The target is a HicB-like antitoxin of toxin-antitoxin system domain-containing protein.

Target sequence: MPRAFNVIIERDSEGYYVASVPELRGCHTQAKSLDTLMKRIREAIELCLEVEGETMPSQEFIGIQRVWVETASSHF

Starting nanobody, numbered sequentially along the chain: QVQLVETGGGLVQAGGSLRLSCAASGRTLSDYNIAWFRQAPGTEREFVALILWFGMTNYADSVKGRFVISRDNDKNMAYLQMNSLKSEDTAIYYCGAVKGGSSGPKREPSTYQYWGQGTQVTVSS

Co-folded model of the target and the binder:
Amino acid sequence: MPRAFNVIIERDSEGYYVASVPELRGCHTQAKSLDTLMKRIREAIELCLEVEGETMPSQEFIGIQRVWVETASSHF
Amino acid sequence: QVQLVETGGGLVQAGGSLRLSCAASGRTLSDYNIAWFRQAPGTEREFVALILWFGMTNYADSVKGRFVISRDNDKNMAYLQMNSLKSEDTAIYYCGAVKGGSSGPKREPSTYQYWGQGTQVTVSS
Repeated sequence: MPRAFNVIIERDSEGYYVASVPELRGCHTQAKSLDTLMKRIREAIELCLEVEGETMPSQEFIGIQRVWVETASSHF
Repeated sequence: QVQLVETGGGLVQAGGSLRLSCAASGRTLSDYNIAWFRQAPGTEREFVALILWFGMTNYADSVKGRFVISRDNDKNMAYLQMNSLKSEDTAIYYCGAVKGGSSGPKREPSTYQYWGQGTQVTVSS
């Protein structure tokens, strides 16, 4: 059966799209376009799974939440 | 139509180093995943190392830390730097290529579409 992975996509200060996969250590890549990024991260995920031989996690995906916090150095 | 030719094999003493090259013609390798496999007599082809078309690398546990795969897309070449060689590294080494973006297990020889003829590496004690 196909298996889903969460991919976090961010844009860096130079305009690159950066993808990472929290469930897989070291699984990340970047690209100048989202189309290329998705091709690259899919191949990266497949390779990571091949190496890990990972068993299917039993956990249900519920969501991702961004949380705002105060920082100690907010003088500027 | 991609033609691959391995070079750089030979006889080396244990603890020594060799650098294998994989030269491509017919098409540029820049869009291809490249892997090295090896085969000793009486065994199946064994995965050694790979480099994906976007630069991600992966190594067999038996060579991790000793071998380094690389590519030079401008020269249409891939390389395998082999350090700290052991007698168990003795084998025929093959480079393989498959179009990037395709699905399939990258550490399996059946995934690769193009192959070189192989180059012999012999490690003496």

All structures and outcomes here come from a predictive model, and real binding may differ.

Problem. In the binder, F54 lies against target T29, R40, E43 and A44, and S103 hydrogen-bonds to target R42 and E46. Binder K106 forms salt bridges with target E43 and E46, and binder R107 touches target E50 and V51. How does F54R+S103D+K106F+R107P fare?

Solution. It is predicted to diminish binding severely, so the starting sequence remains the working design. The model cannot place this mutant reliably. Trading a positive charge for a negative one near target glutamates may hurt, but no single change can be blamed.

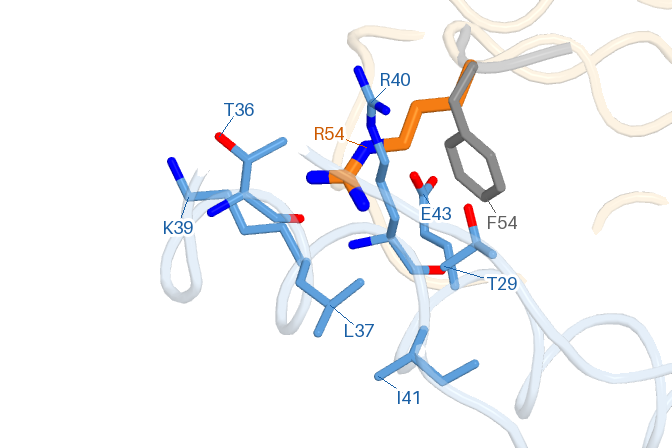
F54R, overlaid on the earlier pose near target T29, R40 and E43, with the old side chain gray, the new one orange and target residues blue. Only one of the repeated predictions is pictured each time, with dashes for its possible hydrogen bonds; the description keeps to bonds found in a majority of the models.

Problem. Binder L50, in CDR2, rests against target L47. What does L50V do?

Solution. It is predicted to be harmless but brings no gain, and the working design keeps leucine. Valine still reaches target L47, so a slightly shorter nonpolar side chain seems sufficient.

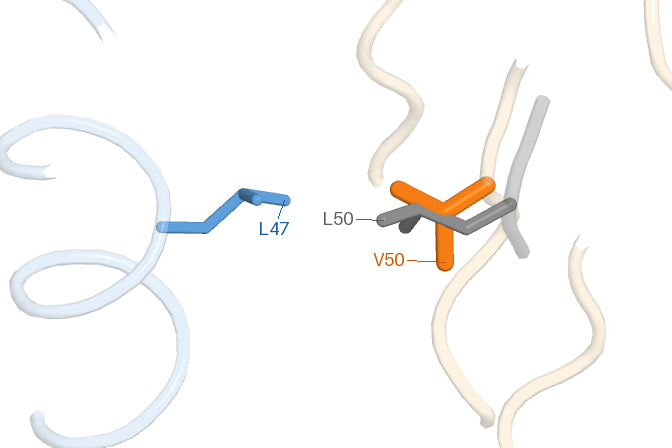
L50V beside target L47.

Problem. Binder W53, in CDR2, leans on target R40 and hydrogen-bonds to target E43. What follows from W53I?

Solution. The mutant comes out behind in the prediction and is dropped. Isoleucine makes no lasting contact with the target, probably because it has neither a broad ring nor a hydrogen-bond donor on its side chain.

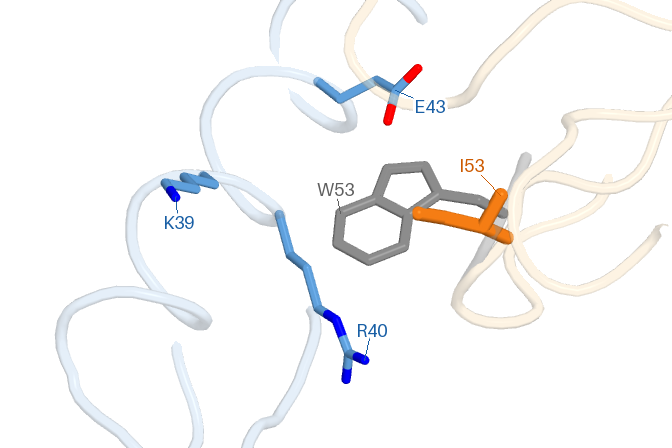
W53I with target K39, R40 and E43.

Problem. Binder K106, in CDR3, forms salt bridges with target E43 and E46 and a backbone hydrogen bond with target E50. How does K106R compare?

Solution. The change is predicted to boost binding and enters the working design. Arginine keeps these contacts, although binder S103 loses its hydrogen bond to target E46. The contacts do not explain the gain, but arginine's broad charged tip may span two carboxylates more easily.

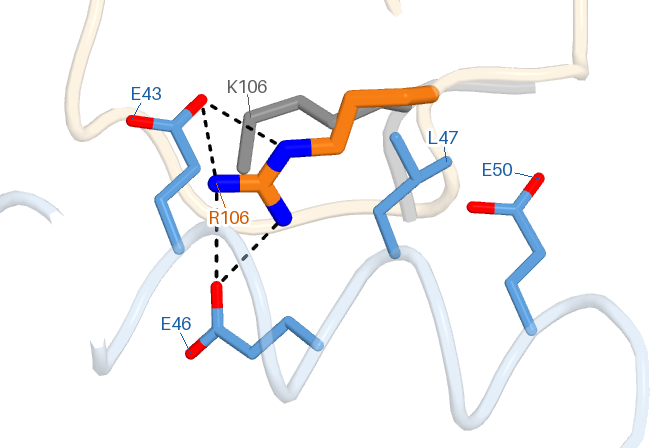
K106R with target E43, E46, L47 and E50.

Problem. Binder F54 now touches target T29, R40 and E43, and binder G100 grazes target E43. Binder R106 holds the salt bridges, while binder R107 meets target L47, E50 and V51. What about F54H+G100P+R106L+R107S?

Solution. This combination is predicted to be very harmful and is discarded. No dependable complex emerges. Losing both arginines beside an acidic helix is a plausible cause, though the changes cannot be separated.

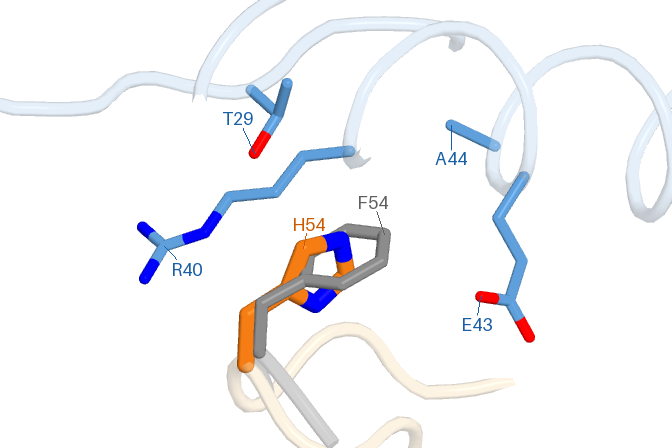
F54H, overlaid on the earlier pose near target T29, R40, E43 and A44.

Problem. Binder E108, in CDR3, only brushes target E50. Does E108L matter?

Solution. Predicted binding is about the same, and E108 stays. Leucine is just as distant from the target. Elsewhere, binder F54 gains contact with target A44 and binder R107 loses target L47. Position 108 seems too peripheral for its charge to count.

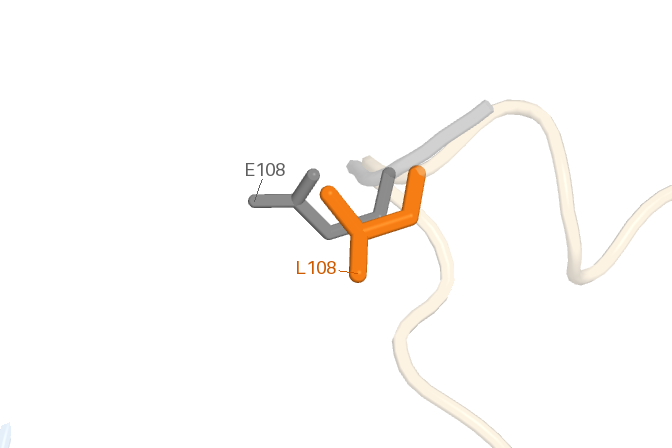
E108L, with no target residue near enough to be drawn.

Problem. Binder F54, in CDR2, sits between target T29 on a strand and target R40 and E43 on a helix. What is the effect of F54Y?

Solution. The mutant falls far behind in the prediction and is set aside. Its position on the target becomes uncertain. Tyrosine adds only a hydroxyl, which suggests the site lacks either room or a polar partner for it.

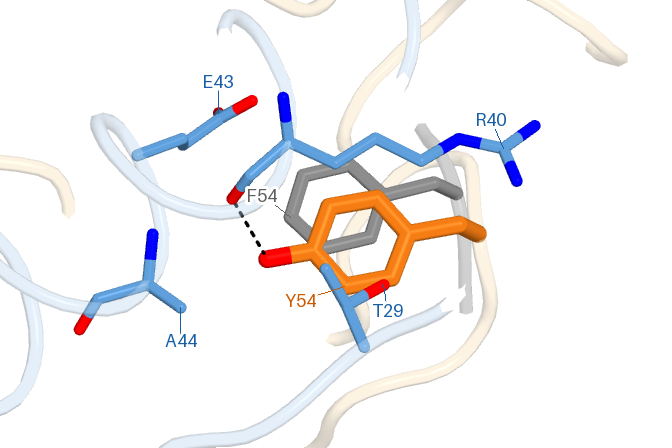
F54Y with target T29, R40, E43 and A44.

Problem. Starting again from binder F54 against target T29, R40 and E43, what does F54L do?

Solution. A steep loss of binding is predicted, so F54 stays. The model again finds no trustworthy arrangement. Leucine is nonpolar but smaller and not flat, so the site appears to need phenylalanine's particular shape.

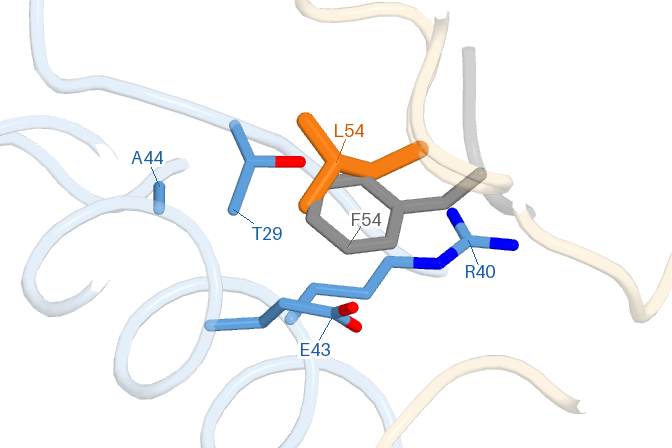
F54L with target T29, R40, E43 and A44.

Problem. Binder N33, in CDR1, hydrogen-bonds to target E43, which binder G100 grazes. Binder L50 touches target L47, and binder L52 touches both target residues. How does N33L+L50Y+L52D+G100P fare?

Solution. It is predicted to diminish binding greatly and is not kept. No reliable binding mode is found. Aspartate would put a negative charge beside a glutamate and a leucine, though any of the other changes could contribute.

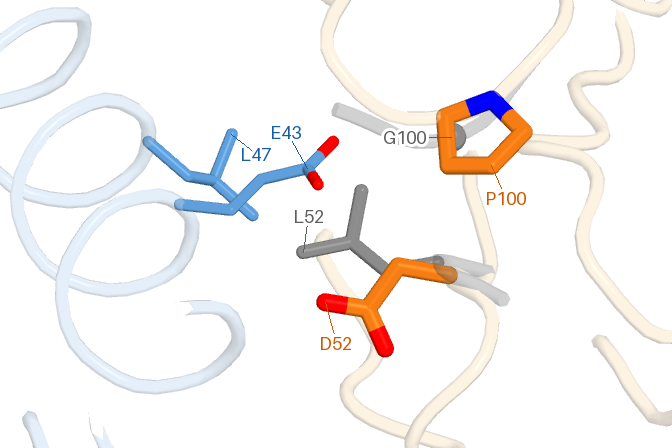
G100P and L52D, overlaid on the earlier pose near target E43 and L47.

Problem. Binder R107, in CDR3, lies along target L47, E50 and V51, with a backbone hydrogen bond to that E50. What happens with R107P alone?

Solution. In the prediction it comes out far behind, and R107 is retained. The mutant has no well-defined placement. Proline restricts the backbone and lacks an amide hydrogen, so it may distort the loop next to binder R106.

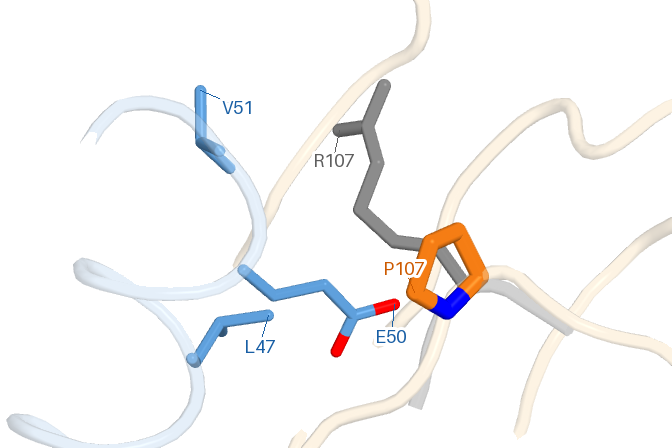
R107P, overlaid on the earlier pose near target L47, E50 and V51.

Problem. Binder R106 pairs with target E43 and E46 and makes a backbone hydrogen bond with target E50. What does R106S do?

Solution. The change is predicted to be highly harmful and is left out. The model cannot settle on a complex. Serine is short and uncharged, so the loss of the salt bridges is the likely cause.

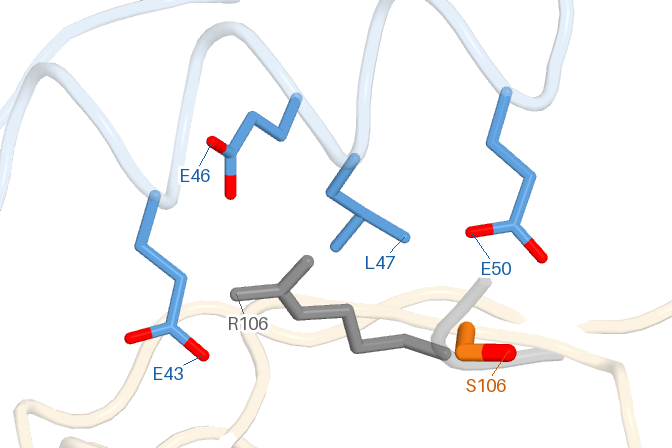
R106S, overlaid on the earlier pose near target E43, E46, L47 and E50.

Problem. Binder L50 makes a nonpolar contact with target L47. How does L50Q compare?

Solution. Predicted binding drops sharply, and the working design is unchanged. The mutant cannot be positioned with confidence. Glutamine's polar amide is probably costly to bury against a leucine.

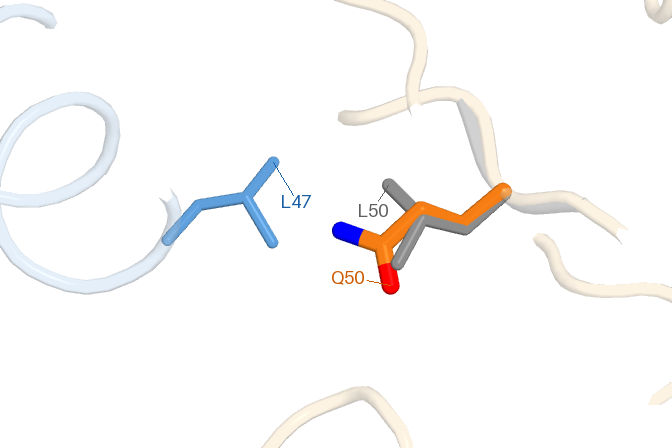
L50Q, overlaid on the earlier pose near target L47.

Problem. Binder M56, in CDR2, covers target A44 and L47. What follows from M56D?

Solution. This mutant is predicted to diminish binding heavily and is dropped. Its docking is unresolved. Aspartate would have to give up water to sit on a nonpolar patch that likely offers its charge nothing in return.

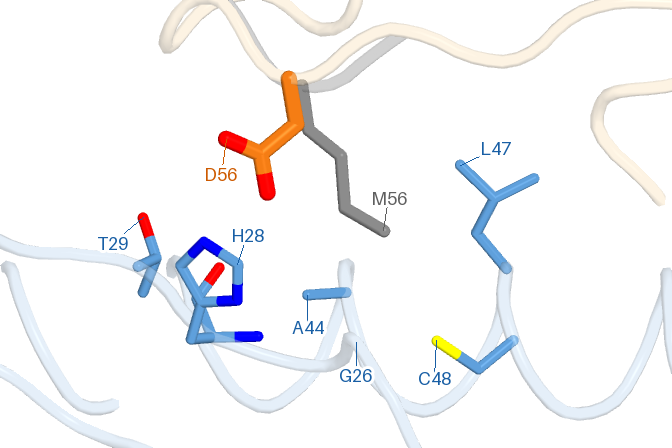
M56D with target H28, A44, L47 and C48.

Problem. Binder M56 rests on target A44 and L47. In the binder's CDR3, G100 grazes target E43, G101 makes a backbone hydrogen bond with it, and P105 touches target E50. What about M56L+G100L+G101A+P105L?

Solution. The set lands far behind in the prediction and is not adopted. No credible complex results. Replacing two glycines and a proline may reshape CDR3, so this says little about leucine at 56 by itself.

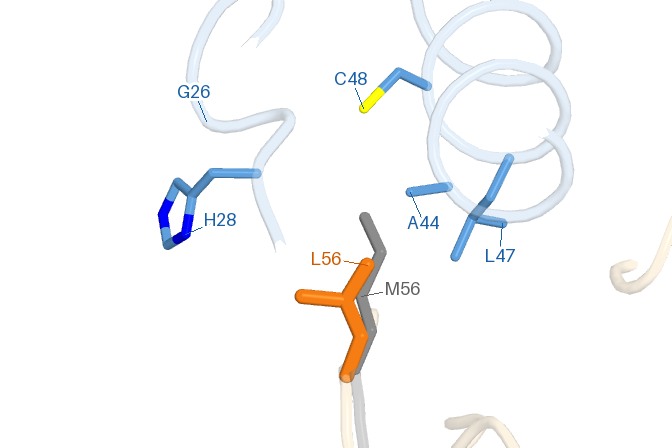
M56L, overlaid on the earlier pose near target A44, L47 and C48.

Problem. With binder L50 still against target L47, what is the effect of L50A?

Solution. It is predicted to be very harmful, so leucine remains. Alanine has no steady hold on the target. Binder R107 also loses target L47, while binder F54 gains target A44. Since valine is tolerated, a lone methyl group is probably too short to fill the space.

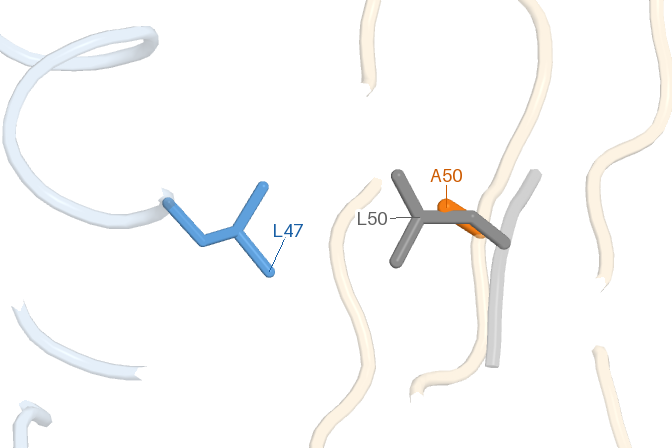
L50A near target L47.

Problem. Binder R106 forms salt bridges with target E43 and E46 and a backbone hydrogen bond with target E50. How does R106T fare?

Solution. The prediction puts it far behind, and arginine stays. Threonine keeps the backbone bond and adds another hydrogen bond to target E50, but both salt bridges vanish. As with serine, a hydroxyl seems a poor substitute for a long, positive side chain.

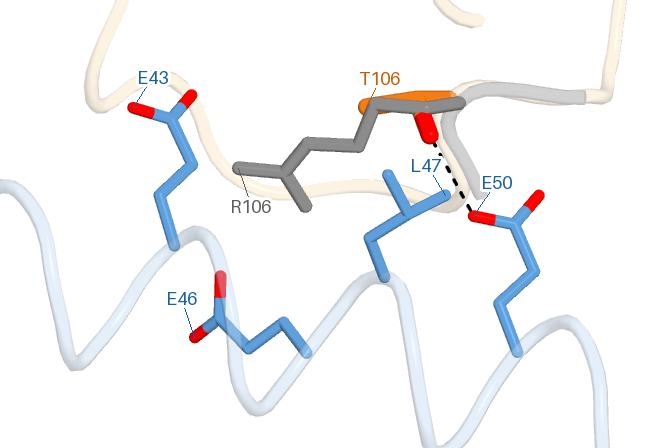
R106T with target E43, E46, L47 and E50.

Problem. Binder W53 lies against target R40 and hydrogen-bonds to target E43. What does W53Y do?

Solution. Tyrosine is predicted to be helpful and joins the working design. It touches target R40 and E43 only lightly, so the contacts do not account for the gain. Unlike isoleucine, it shares tryptophan's aromatic character and ability to donate a hydrogen bond, which may suit these charged neighbours.

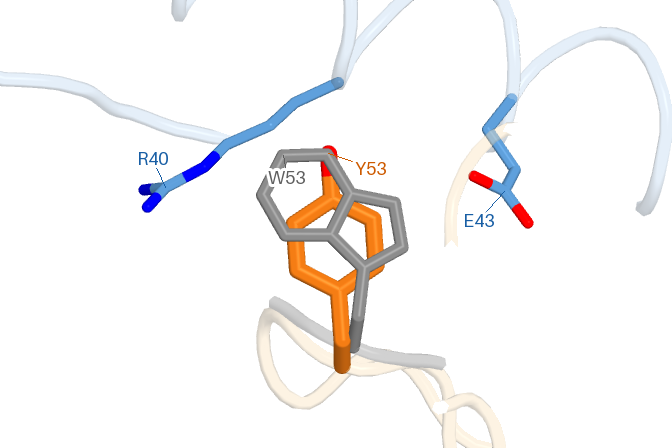
W53Y with target R40 and E43.

Problem. Binder L50 touches target L47, and binder M56 covers target A44 and L47. Binder S102 has no lasting target contact, while binder R107 meets target L47, E50 and V51. How does L50V+M56F+S102P+R107V compare?

Solution. The mutant comes out ahead in the prediction, and all four changes enter the working design. Binder F56 keeps methionine's partners and adds target C27 and C48. Binder V50 still meets target L47, and binder P102 stays off the target. Binder V107 touches target E50 and V51, without the old backbone hydrogen bond or the contact with target L47.

Elsewhere, binder framework residue F47 reaches target V51. Binder Y53 now lies against target E43 and hydrogen-bonds to it, while binder N33 loses its bond to that glutamate and binder R106 keeps its salt bridge but sits less snugly against it. Wider nonpolar coverage may explain the gain, but no one change can take the credit.

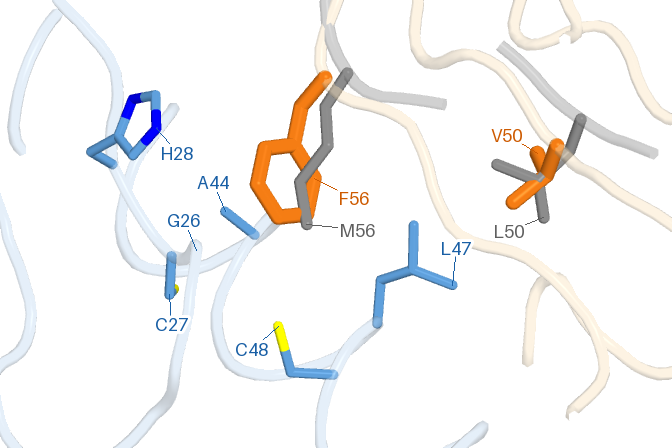
M56F and L50V with target C27, A44, L47 and C48.

Problem. Binder F56 sits among target C27, A44, L47 and C48. What is the effect of F56Y?

Solution. It is predicted to diminish binding drastically, and F56 is kept. The model loses any clear placement of the binder. The added hydroxyl probably crowds this largely nonpolar site or is buried without a partner, consistent with the poor result for aspartate.

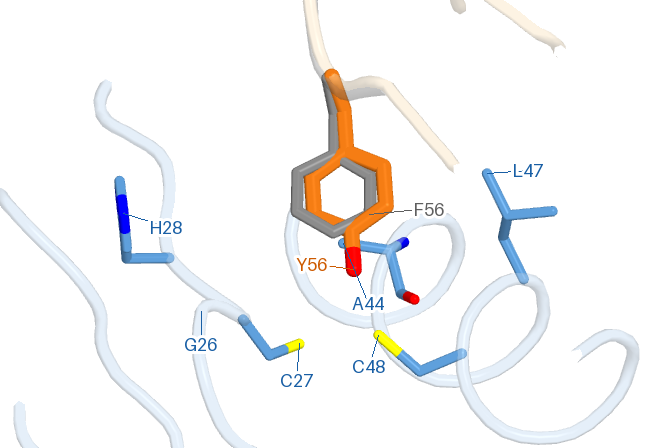
F56Y, overlaid on the earlier pose near target C27, A44, L47 and C48.

The best design overall carries L50V+W53Y+M56F+S102P+K106R+R107V. It comes out far ahead of the start in the prediction, with moderate confidence in the modelled interface.

Final sequence: QVQLVETGGGLVQAGGSLRLSCAASGRTLSDYNIAWFRQAPGTEREFVAVILYFGFTNYADSVKGRFVISRDNDKNMAYLQMNSLKSEDTAIYYCGAVKGGPSGPRVEPSTYQYWGQGTQVTVSS

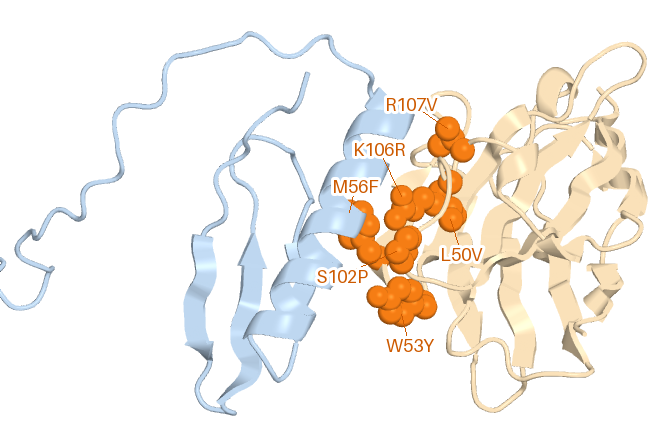
The whole final complex, with the target pale blue, the binder pale orange and the side chains that differ from the start as orange spheres.

The predictions favor a binder that matches both the acidic and the nonpolar sides of the target helix running from R40 to V51. Binder position 106 does best with a long, positive side chain, preferably arginine, which ends up forming salt bridges with target E43, E46 and E50. Binder 54 favors phenylalanine against target T29, R40 and E43, and binder 53 an aromatic hydrogen-bond donor, with tyrosine ahead of tryptophan.

Around target L47, the predictions favor nonpolar side chains: leucine or valine at binder 50, and methionine or phenylalanine at binder 56, the latter tested only alongside other changes. Binder F47, L52, N58, P105 and V107 complete the cover over target L47, E50 and V51.

The changes predicted to be worth avoiding are short, neutral residues at binder 106, tyrosine or leucine at 54, isoleucine at 53, alanine or glutamine at 50, aspartate or tyrosine at 56, and proline at 107.